Scientist: The target is a transposase from Chryseobacterium.

Target sequence: MLYKEIHIGQFIKERVEEMGITMDRICNFFDKDPQFIESNYNSKSIEVETLLRWSKLLEYDFFRIYSSHLILYSPPSAVHKNNNEKTQKIPFFRKNIYTQEIKDFIIKRIRDQEMSVPDIVNEYSIPKSTIHRWLQKTQPINKNKK

Starting minibinder: NNHHKTLLEQIFEAAIYRLKEMAKYLKKRGLNVELFEFVLEKVKGKKASLSLIQLLDSAIDIARPVISKYEASQ

Folding the sequences together gives this model.
Amino acid sequence: MLYKEIHIGQFIKERVEEMGITMDRICNFFDKDPQFIESNYNSKSIEVETLLRWSKLLEYDFFRIYSSHLILYSPPSAVHKNNNEKTQKIPFFRKNIYTQEIKDFIIKRIRDQEMSVPDIVNEYSIPKSTIHRWLQKTQPINKNKK
Amino acid sequence: NNHHKTLLEQIFEAAIYRLKEMAKYLKKRGLNVELFEFVLEKVKGKKASLSLIQLLDSAIDIARPVISKYEASQ
């Protein structure tokens, strides 16, 4: 059966399991009991404010699932709006999320002296301050995906 | 989440296709694509997941300004 519908609670639950965040931490973050959290897992939709908080906690842009759905299932008559309106950033995207795999790749290239920080900035348009922050954190502490 | 596989799989495959096209575009023009090829190899043959979609989207978001900068210089 092909499902075009988004069941956001199931995606949230799946991401919780991927990150291994405990129920205690989730409840503390929301200031809610486990019954509230389980109700979210069972909901096909939730309030936008709640989804924003989930996105921050789980370090996952759940709104991008909705924008991908629009792209996959947009009717053809919507084509003429994409030249001006599709270049606008969604307002809740205020920072780039760099996955650990990408961070590790960049850090290794720098530490192996295969690329300099200026090379990374020039070739990948990653801000210098971001790269320096990654380098400061690399040796004694593993990064948490929060 | 067995029945969510079709939508999640579609998003995953679309992200792979998009990153492949972006990397191909850059490689043909002599630009560095090592990061994008690394990501594509990481996801090769893997089952769709939210984590892998995030990895692909992160790479796409890096590739986009690289392409824009190149095109502005033409």

All structures and binding changes here are computed, not measured, and come from how a structure prediction model rates each variant's interface.

The first candidate is F38P+L50D+Q54V. Binder Phe38 rests against target Glu101 and Phe105, Leu50 against target Phe11 and Tyr60, and Gln54 hydrogen-bonds to target Arg15 and Glu59.

Colleague: It scores far below the start, with no reliable placement. Proline may disrupt helix 2, and aspartate probably suits an aromatic patch poorly.

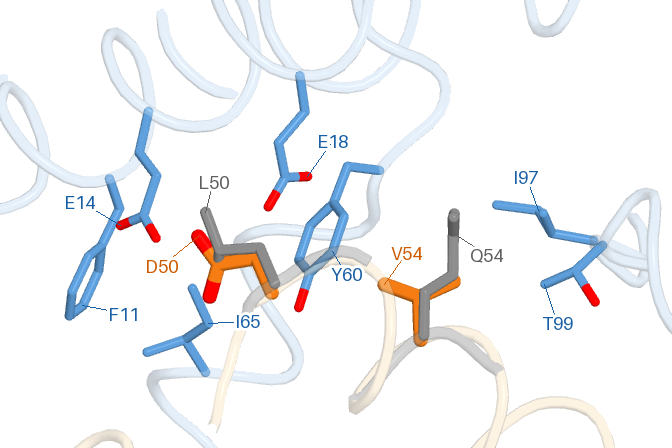
L50D and Q54V overlaid on the earlier pose near target Phe11 and Tyr60, with old side chains gray, new ones orange and target residues blue. Here and below, any dashes link polar atoms that lie close in one sampled model; a bond that most other predictions lack is treated as absent in the text.

Scientist: And L35A+R64Y+K69I? Binder Leu35 lies against target Ile102, Phe105 and Tyr124, binder Arg64 nears the target's own Arg64, and Lys69 hydrogen-bonds to target Asn122.

Colleague: Computed binding goes down, and the pose is uncertain. Alanine may underfill the hydrophobic patch, while isoleucine cannot make lysine's hydrogen bonds.

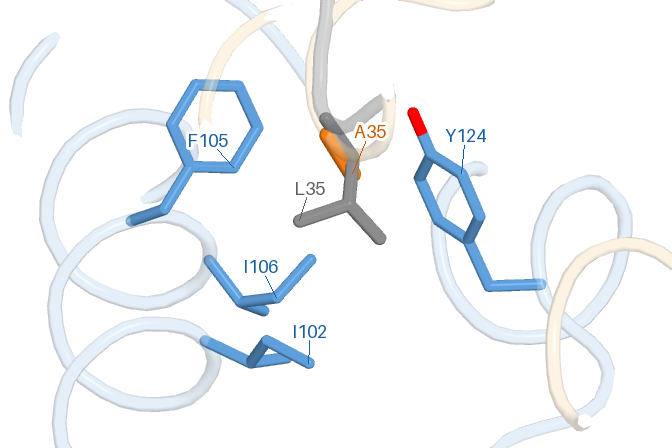
L35A beside target Ile102, Phe105 and Tyr124.

Scientist: What about L35W+D61W? That enlarges binder Leu35 and replaces Asp61, which forms a salt bridge with target Arg64.

Colleague: It ranks far worse, again without a dependable pose. Crowding and the lost charge pair are both plausible causes.

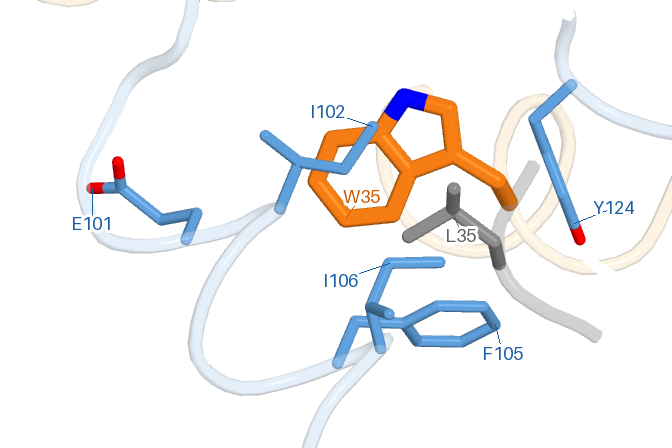
L35W near target Phe105 and Tyr124.

Scientist: Next, I11L+S68D. Binder Ile11 touches target Ser68, while the binder's Ser68 has no lasting contact.

Colleague: This scores above the start and becomes the best design so far. Leu11 keeps that contact and Asp68 makes none. Binder Leu7 and Lys42 reach target Lys4 and Glu101, and the two Arg64 residues separate, which may ease repulsion.

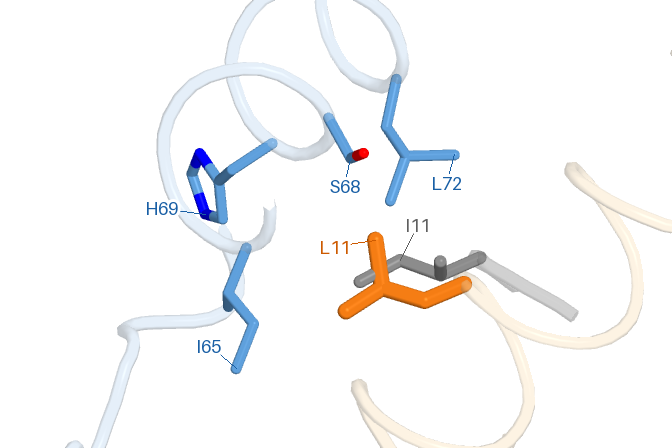
I11L near target Ser68 and His69.

Scientist: On that design, R18I+K69Q? Binder Arg18 sits near the like charge of target Arg64, and Lys69 still bonds to target Asn122.

Colleague: The predicted effect is negative, and the model cannot place the binder firmly. Glutamine may lack lysine's reach, though Ile18 could be responsible too.

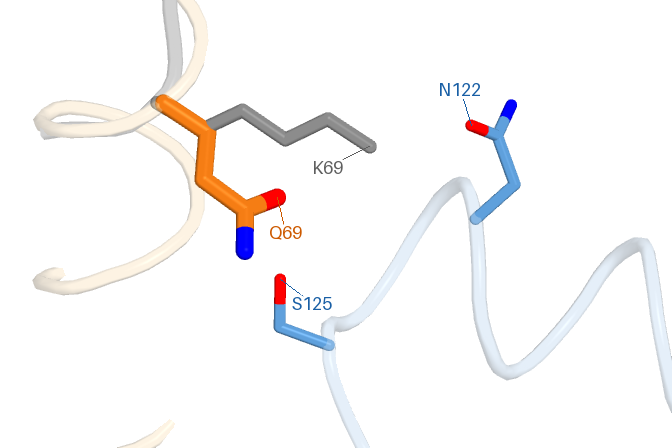
K69Q overlaid on the earlier pose near target Asn122 and Ser125.

Scientist: How about E34D+P65A? Binder Glu34 makes a salt bridge with target Arg109, and Pro65 leans on target Ser125.

Colleague: Computed binding goes up, so both carry forward. Asp34 only grazes target Phe105, Arg109 and Tyr124, and Ala65 only brushes Ser125. Contacts don't explain the gain; removing proline may steady helix 3.

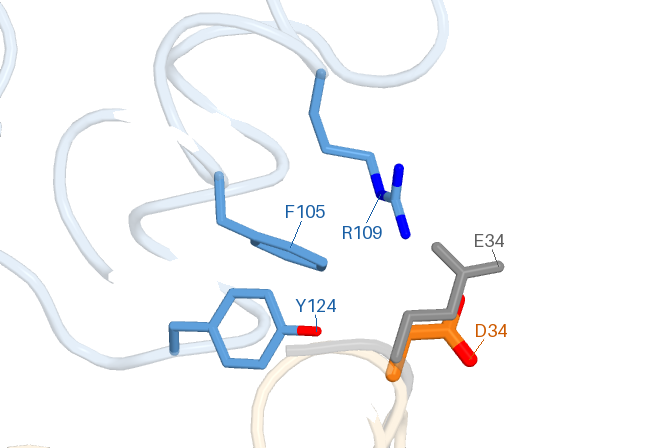
E34D near target Phe105, Arg109 and Tyr124.

Scientist: Now L35W+Q74T. Binder Leu35 occupies the patch around target Phe105, and Gln74 is free of the target.

Colleague: It ranks worse. Trp35 keeps that patch and adds target Glu101, while Thr74 stays free. But binder Phe36 loses target Tyr124, and Leu55 loses target Thr99 and Ile102, suggesting the larger ring displaces its neighbours.

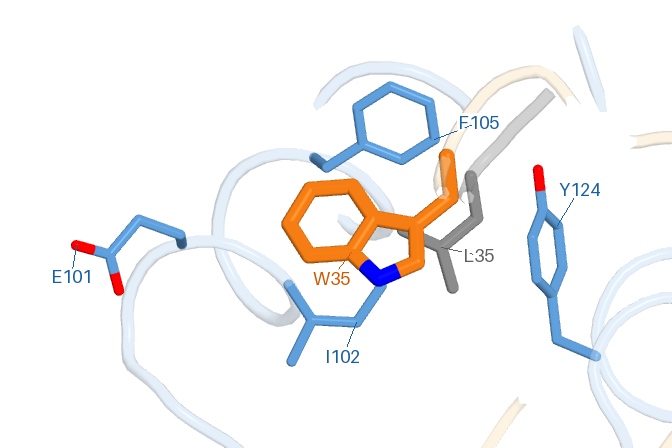
L35W among target Glu101, Ile102, Phe105 and Tyr124.

Scientist: And F36Y+Q54M? Binder Phe36 meets target Tyr124. Gln54 bonds to the backbone of target Glu59 and lies against Tyr60 and Thr99.

Colleague: That scores below the best design so far. Both retain their packing, but Met54 lacks the hydrogen bond, a plausible cost. Binder Asn32 and Leu35 also lose bonds to target Glu123 and Tyr124, respectively.

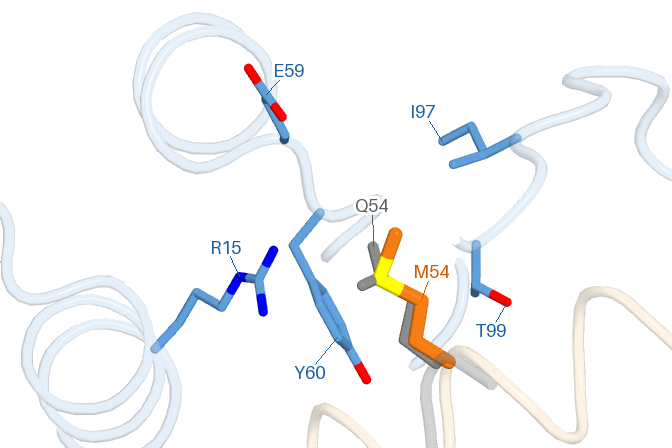
Q54M near target Glu59, Tyr60 and Thr99.

Scientist: What of R18L+E71S? Binder Arg18 just brushes target Ile71, and Glu71 has no regular partner.

Colleague: It is less likely to bind, by the model. Neither new residue engages the target, yet binder Leu7 loses target His69 and Gln10 loses target Tyr73. Any effect seems indirect, perhaps through the seating of helix 1.

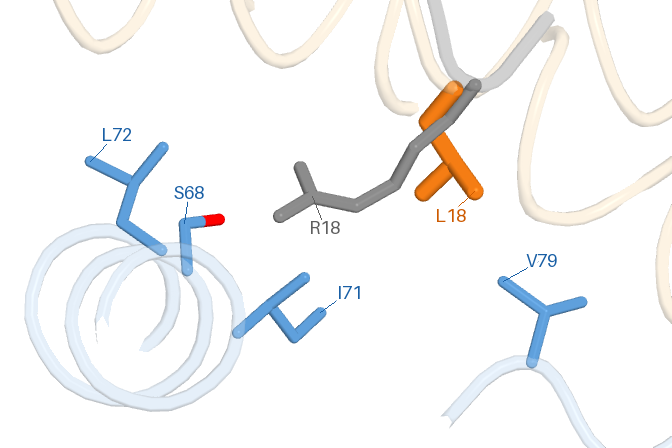
R18L near target Ile71 and Leu72.

Scientist: Then A23I+K42L. Binder Ala23 is off the interface, and Lys42 rests on target Glu101.

Colleague: The predicted effect is positive, and both are kept. Leu42 still touches Glu101, and Ile23 stays off the target. Contacts offer little explanation; the hydrophobic side chains may firm up the binder's fold.

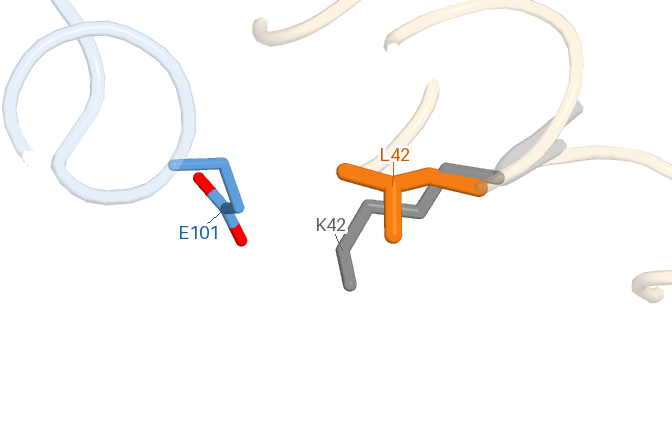
K42L beside target Glu101.

Scientist: How does L7W+F38N+D57N fare? Binder Leu7 nestles among target Lys4, Ile6, Phe11 and His69. Phe38 touches target Phe105, and Asp57 pairs with target Arg64.

Colleague: Computed binding goes down. Trp7 retains only Phe11, Asn38 still meets Phe105, and Asn57 trades the salt bridge for a backbone hydrogen bond. Binder Gln10 loses its bonds to target Leu2 and Tyr73, so tryptophan may be unseating helix 1.

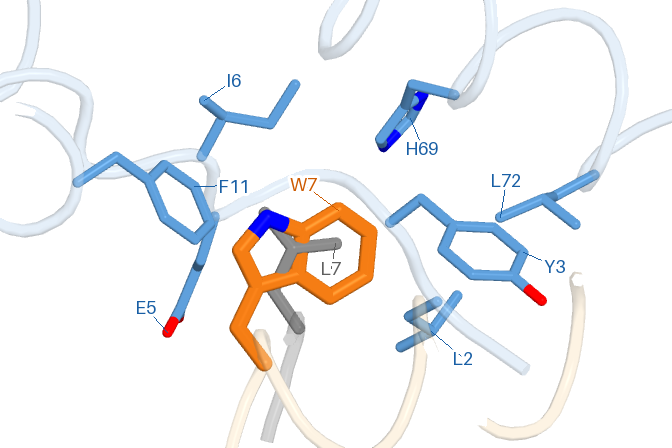
L7W near target Ile6, Phe11 and His69.

Scientist: And N32S+K69Y? Binder Asn32 hydrogen-bonds to target Glu123 and Tyr124, and Lys69 to target Asn122.

Colleague: It ranks worse. Ser32 holds only Glu123, and Tyr69 merely grazes target Ser125. Losing Asn122 may matter, since every replacement of Lys69 has accompanied a drop, though never alone.

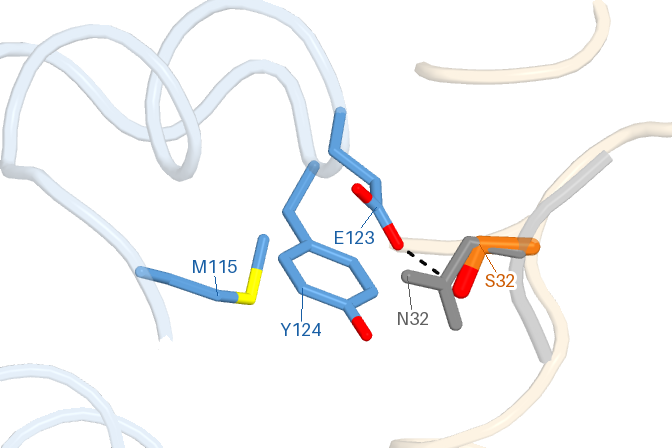
N32S near target Glu123 and Tyr124.

Scientist: Consider I53M+Q54W. Binder Ile53 lightly touches target Tyr60, while Gln54 contacts target Glu59, Tyr60 and Thr99.

Colleague: This scores far below the best design so far. Met53 still skims Tyr60, but Trp54 keeps only Thr99, and binder Gln10 loses target Tyr73. Together with the valine and methionine results, this suggests position 54 needs a slim hydrogen-bond donor.

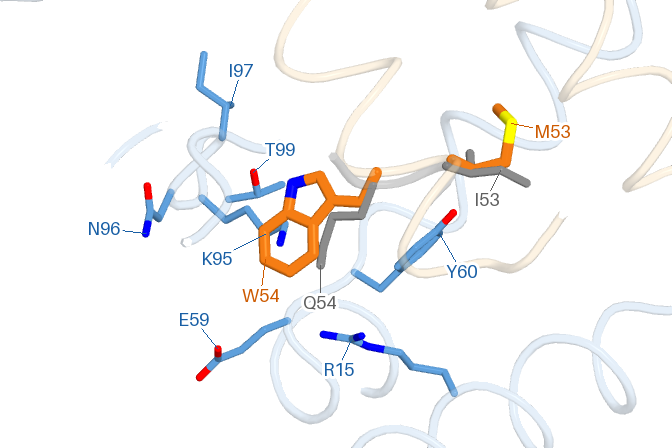
Q54W and I53M near target Glu59, Tyr60 and Thr99.

Scientist: What about Y17K+L55N+S58V? Binder Tyr17 has no stable partner, Leu55 lies against target Thr99, Glu101 and Ile102, and Ser58 bonds to the backbone of target Ile97.

Colleague: It is more likely to bind, by the model, and all three carry forward. Lys17 stays unengaged. Asn55 hydrogen-bonds to Thr99 and Glu101, Val58 nestles against target Tyr98 and Ile102, and binder Val39 now reaches Ile102. The likely benefit is better matching, with an amide facing polar groups and valine facing hydrophobic ones.

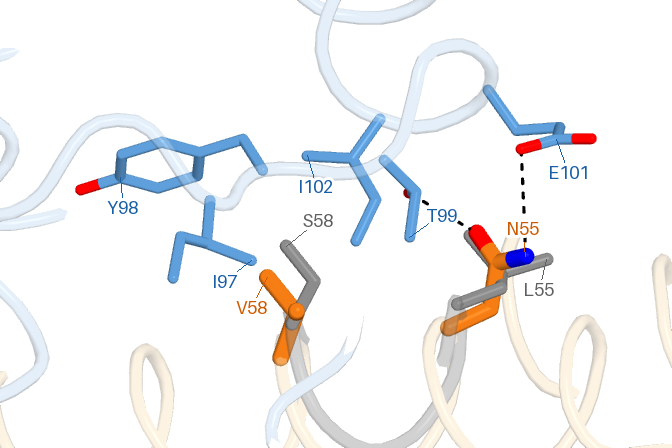
L55N and S58V near target Tyr98, Thr99, Glu101 and Ile102.

Scientist: Next, N1S+R29N+N32K. Of these binder residues only Asn32 engages the target, bonding to Glu123 and Tyr124.

Colleague: It ranks better and becomes the best design so far. Ser1 and Asn29 remain unengaged, and Lys32 only brushes Glu123, so Asn32's bonds appear dispensable. Binder Leu35 loses its backbone bond to Tyr124, but Asp34 now bonds to that tyrosine and touches target Phe105, which may more than compensate.

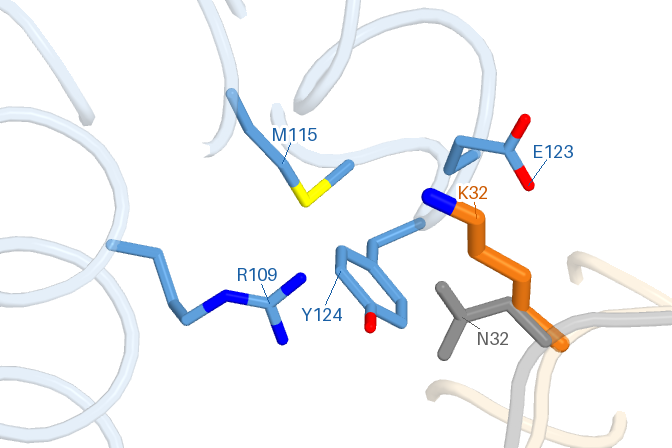
N32K near target Glu123 and Tyr124.

Scientist: And L7I+D34E+L50I? Binder Leu7 sits among target Lys4, Ile6, Phe11 and His69. Asp34 contacts target Phe105, Arg109 and Tyr124, and Leu50 touches target Phe11, Glu14, Arg15 and Tyr60.

Colleague: Computed binding goes down sharply. Ile7 touches only target Lys4 and Tyr73, Glu34 keeps just the Arg109 salt bridge, and Ile50 loses Phe11 and Glu14. Both isoleucines miss Phe11, suggesting that leucine's shape matters beyond its hydrophobicity.

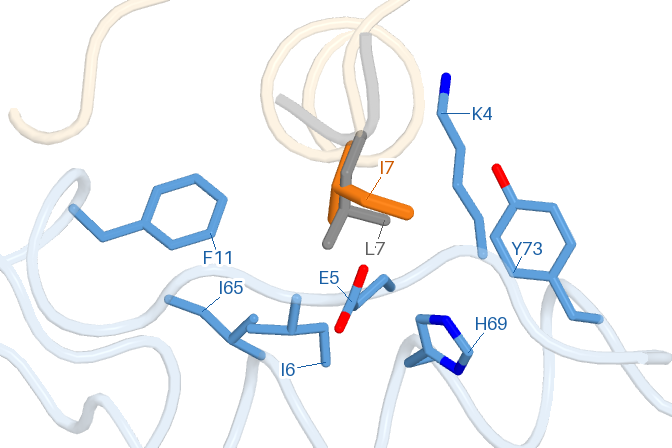
L7I near target Lys4, Phe11 and Tyr73.

Scientist: What happens with L8Y+L50Y? Both binder leucines touch target Phe11, and Leu50's backbone bonds to target Glu18 and Tyr60.

Colleague: The predicted effect is strongly negative, and the binder shifts. Tyr8 moves to target Tyr60 and Ile65, and Tyr50 to target Arg64. The rings probably cannot fit around Phe11.

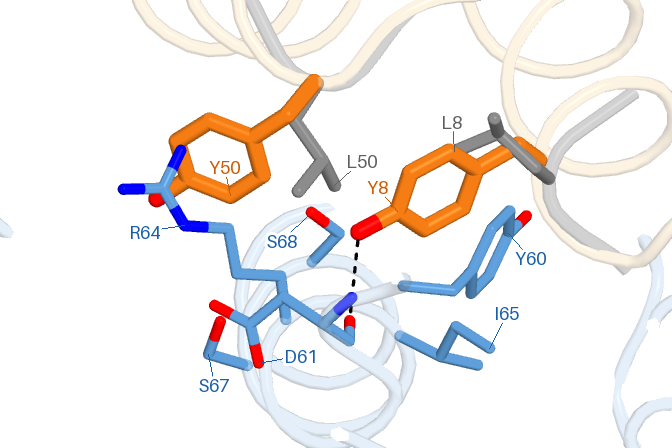
L50Y and L8Y near target Tyr60, Arg64 and Ile65, with the old binder overlaid on the new pose.

Scientist: Which design is best overall?

Colleague: The one carrying I11L+S68D, E34D+P65A, A23I+K42L, Y17K+L55N+S58V and N1S+R29N+N32K. It scores far above the start, with a confidently predicted interface.

Final sequence: SNHHKTLLEQLFEAAIKRLKEMIKYLKKNGLKVDLFEFVLELVKGKKASLSLIQNLDVAIDIARAVIDKYEASQ

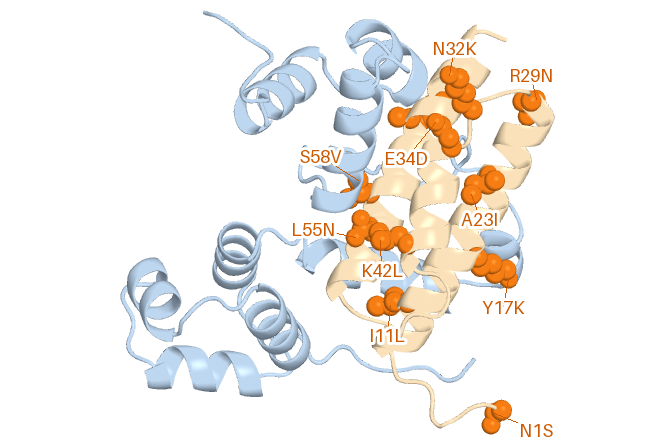
The final complex, with the target pale blue, the binder pale orange and side chains that differ from the start as orange spheres.

Scientist: So what does this target want from a binder?

Colleague: Substitutions always came in groups, so individual preferences are inferences. The predictions favor two hydrophobic anchors. Binder leucines 7, 8 and 50 gather around target Phe11, while Leu35, Phe36, Phe38, Val58 and Ile62 cover the patch formed by target Tyr98, Ile102, Phe105 and Tyr124.

Around these, they favor well-placed polar groups: binder Gln10 for target Leu2 and Tyr73, Asp34 for Arg109 and Tyr124, Gln54 for Glu59's backbone, Asn55 for Thr99 and Glu101, and Lys69 for Asn122. Binder Asp57 and Asp61 balance the charge of target Arg64.

They disfavor bulky aromatics at binder positions 7, 8, 35, 50 and 54, isoleucine at 7 and 50, proline within the contacting helices, and giving up those aspartates, Gln54 or Lys69.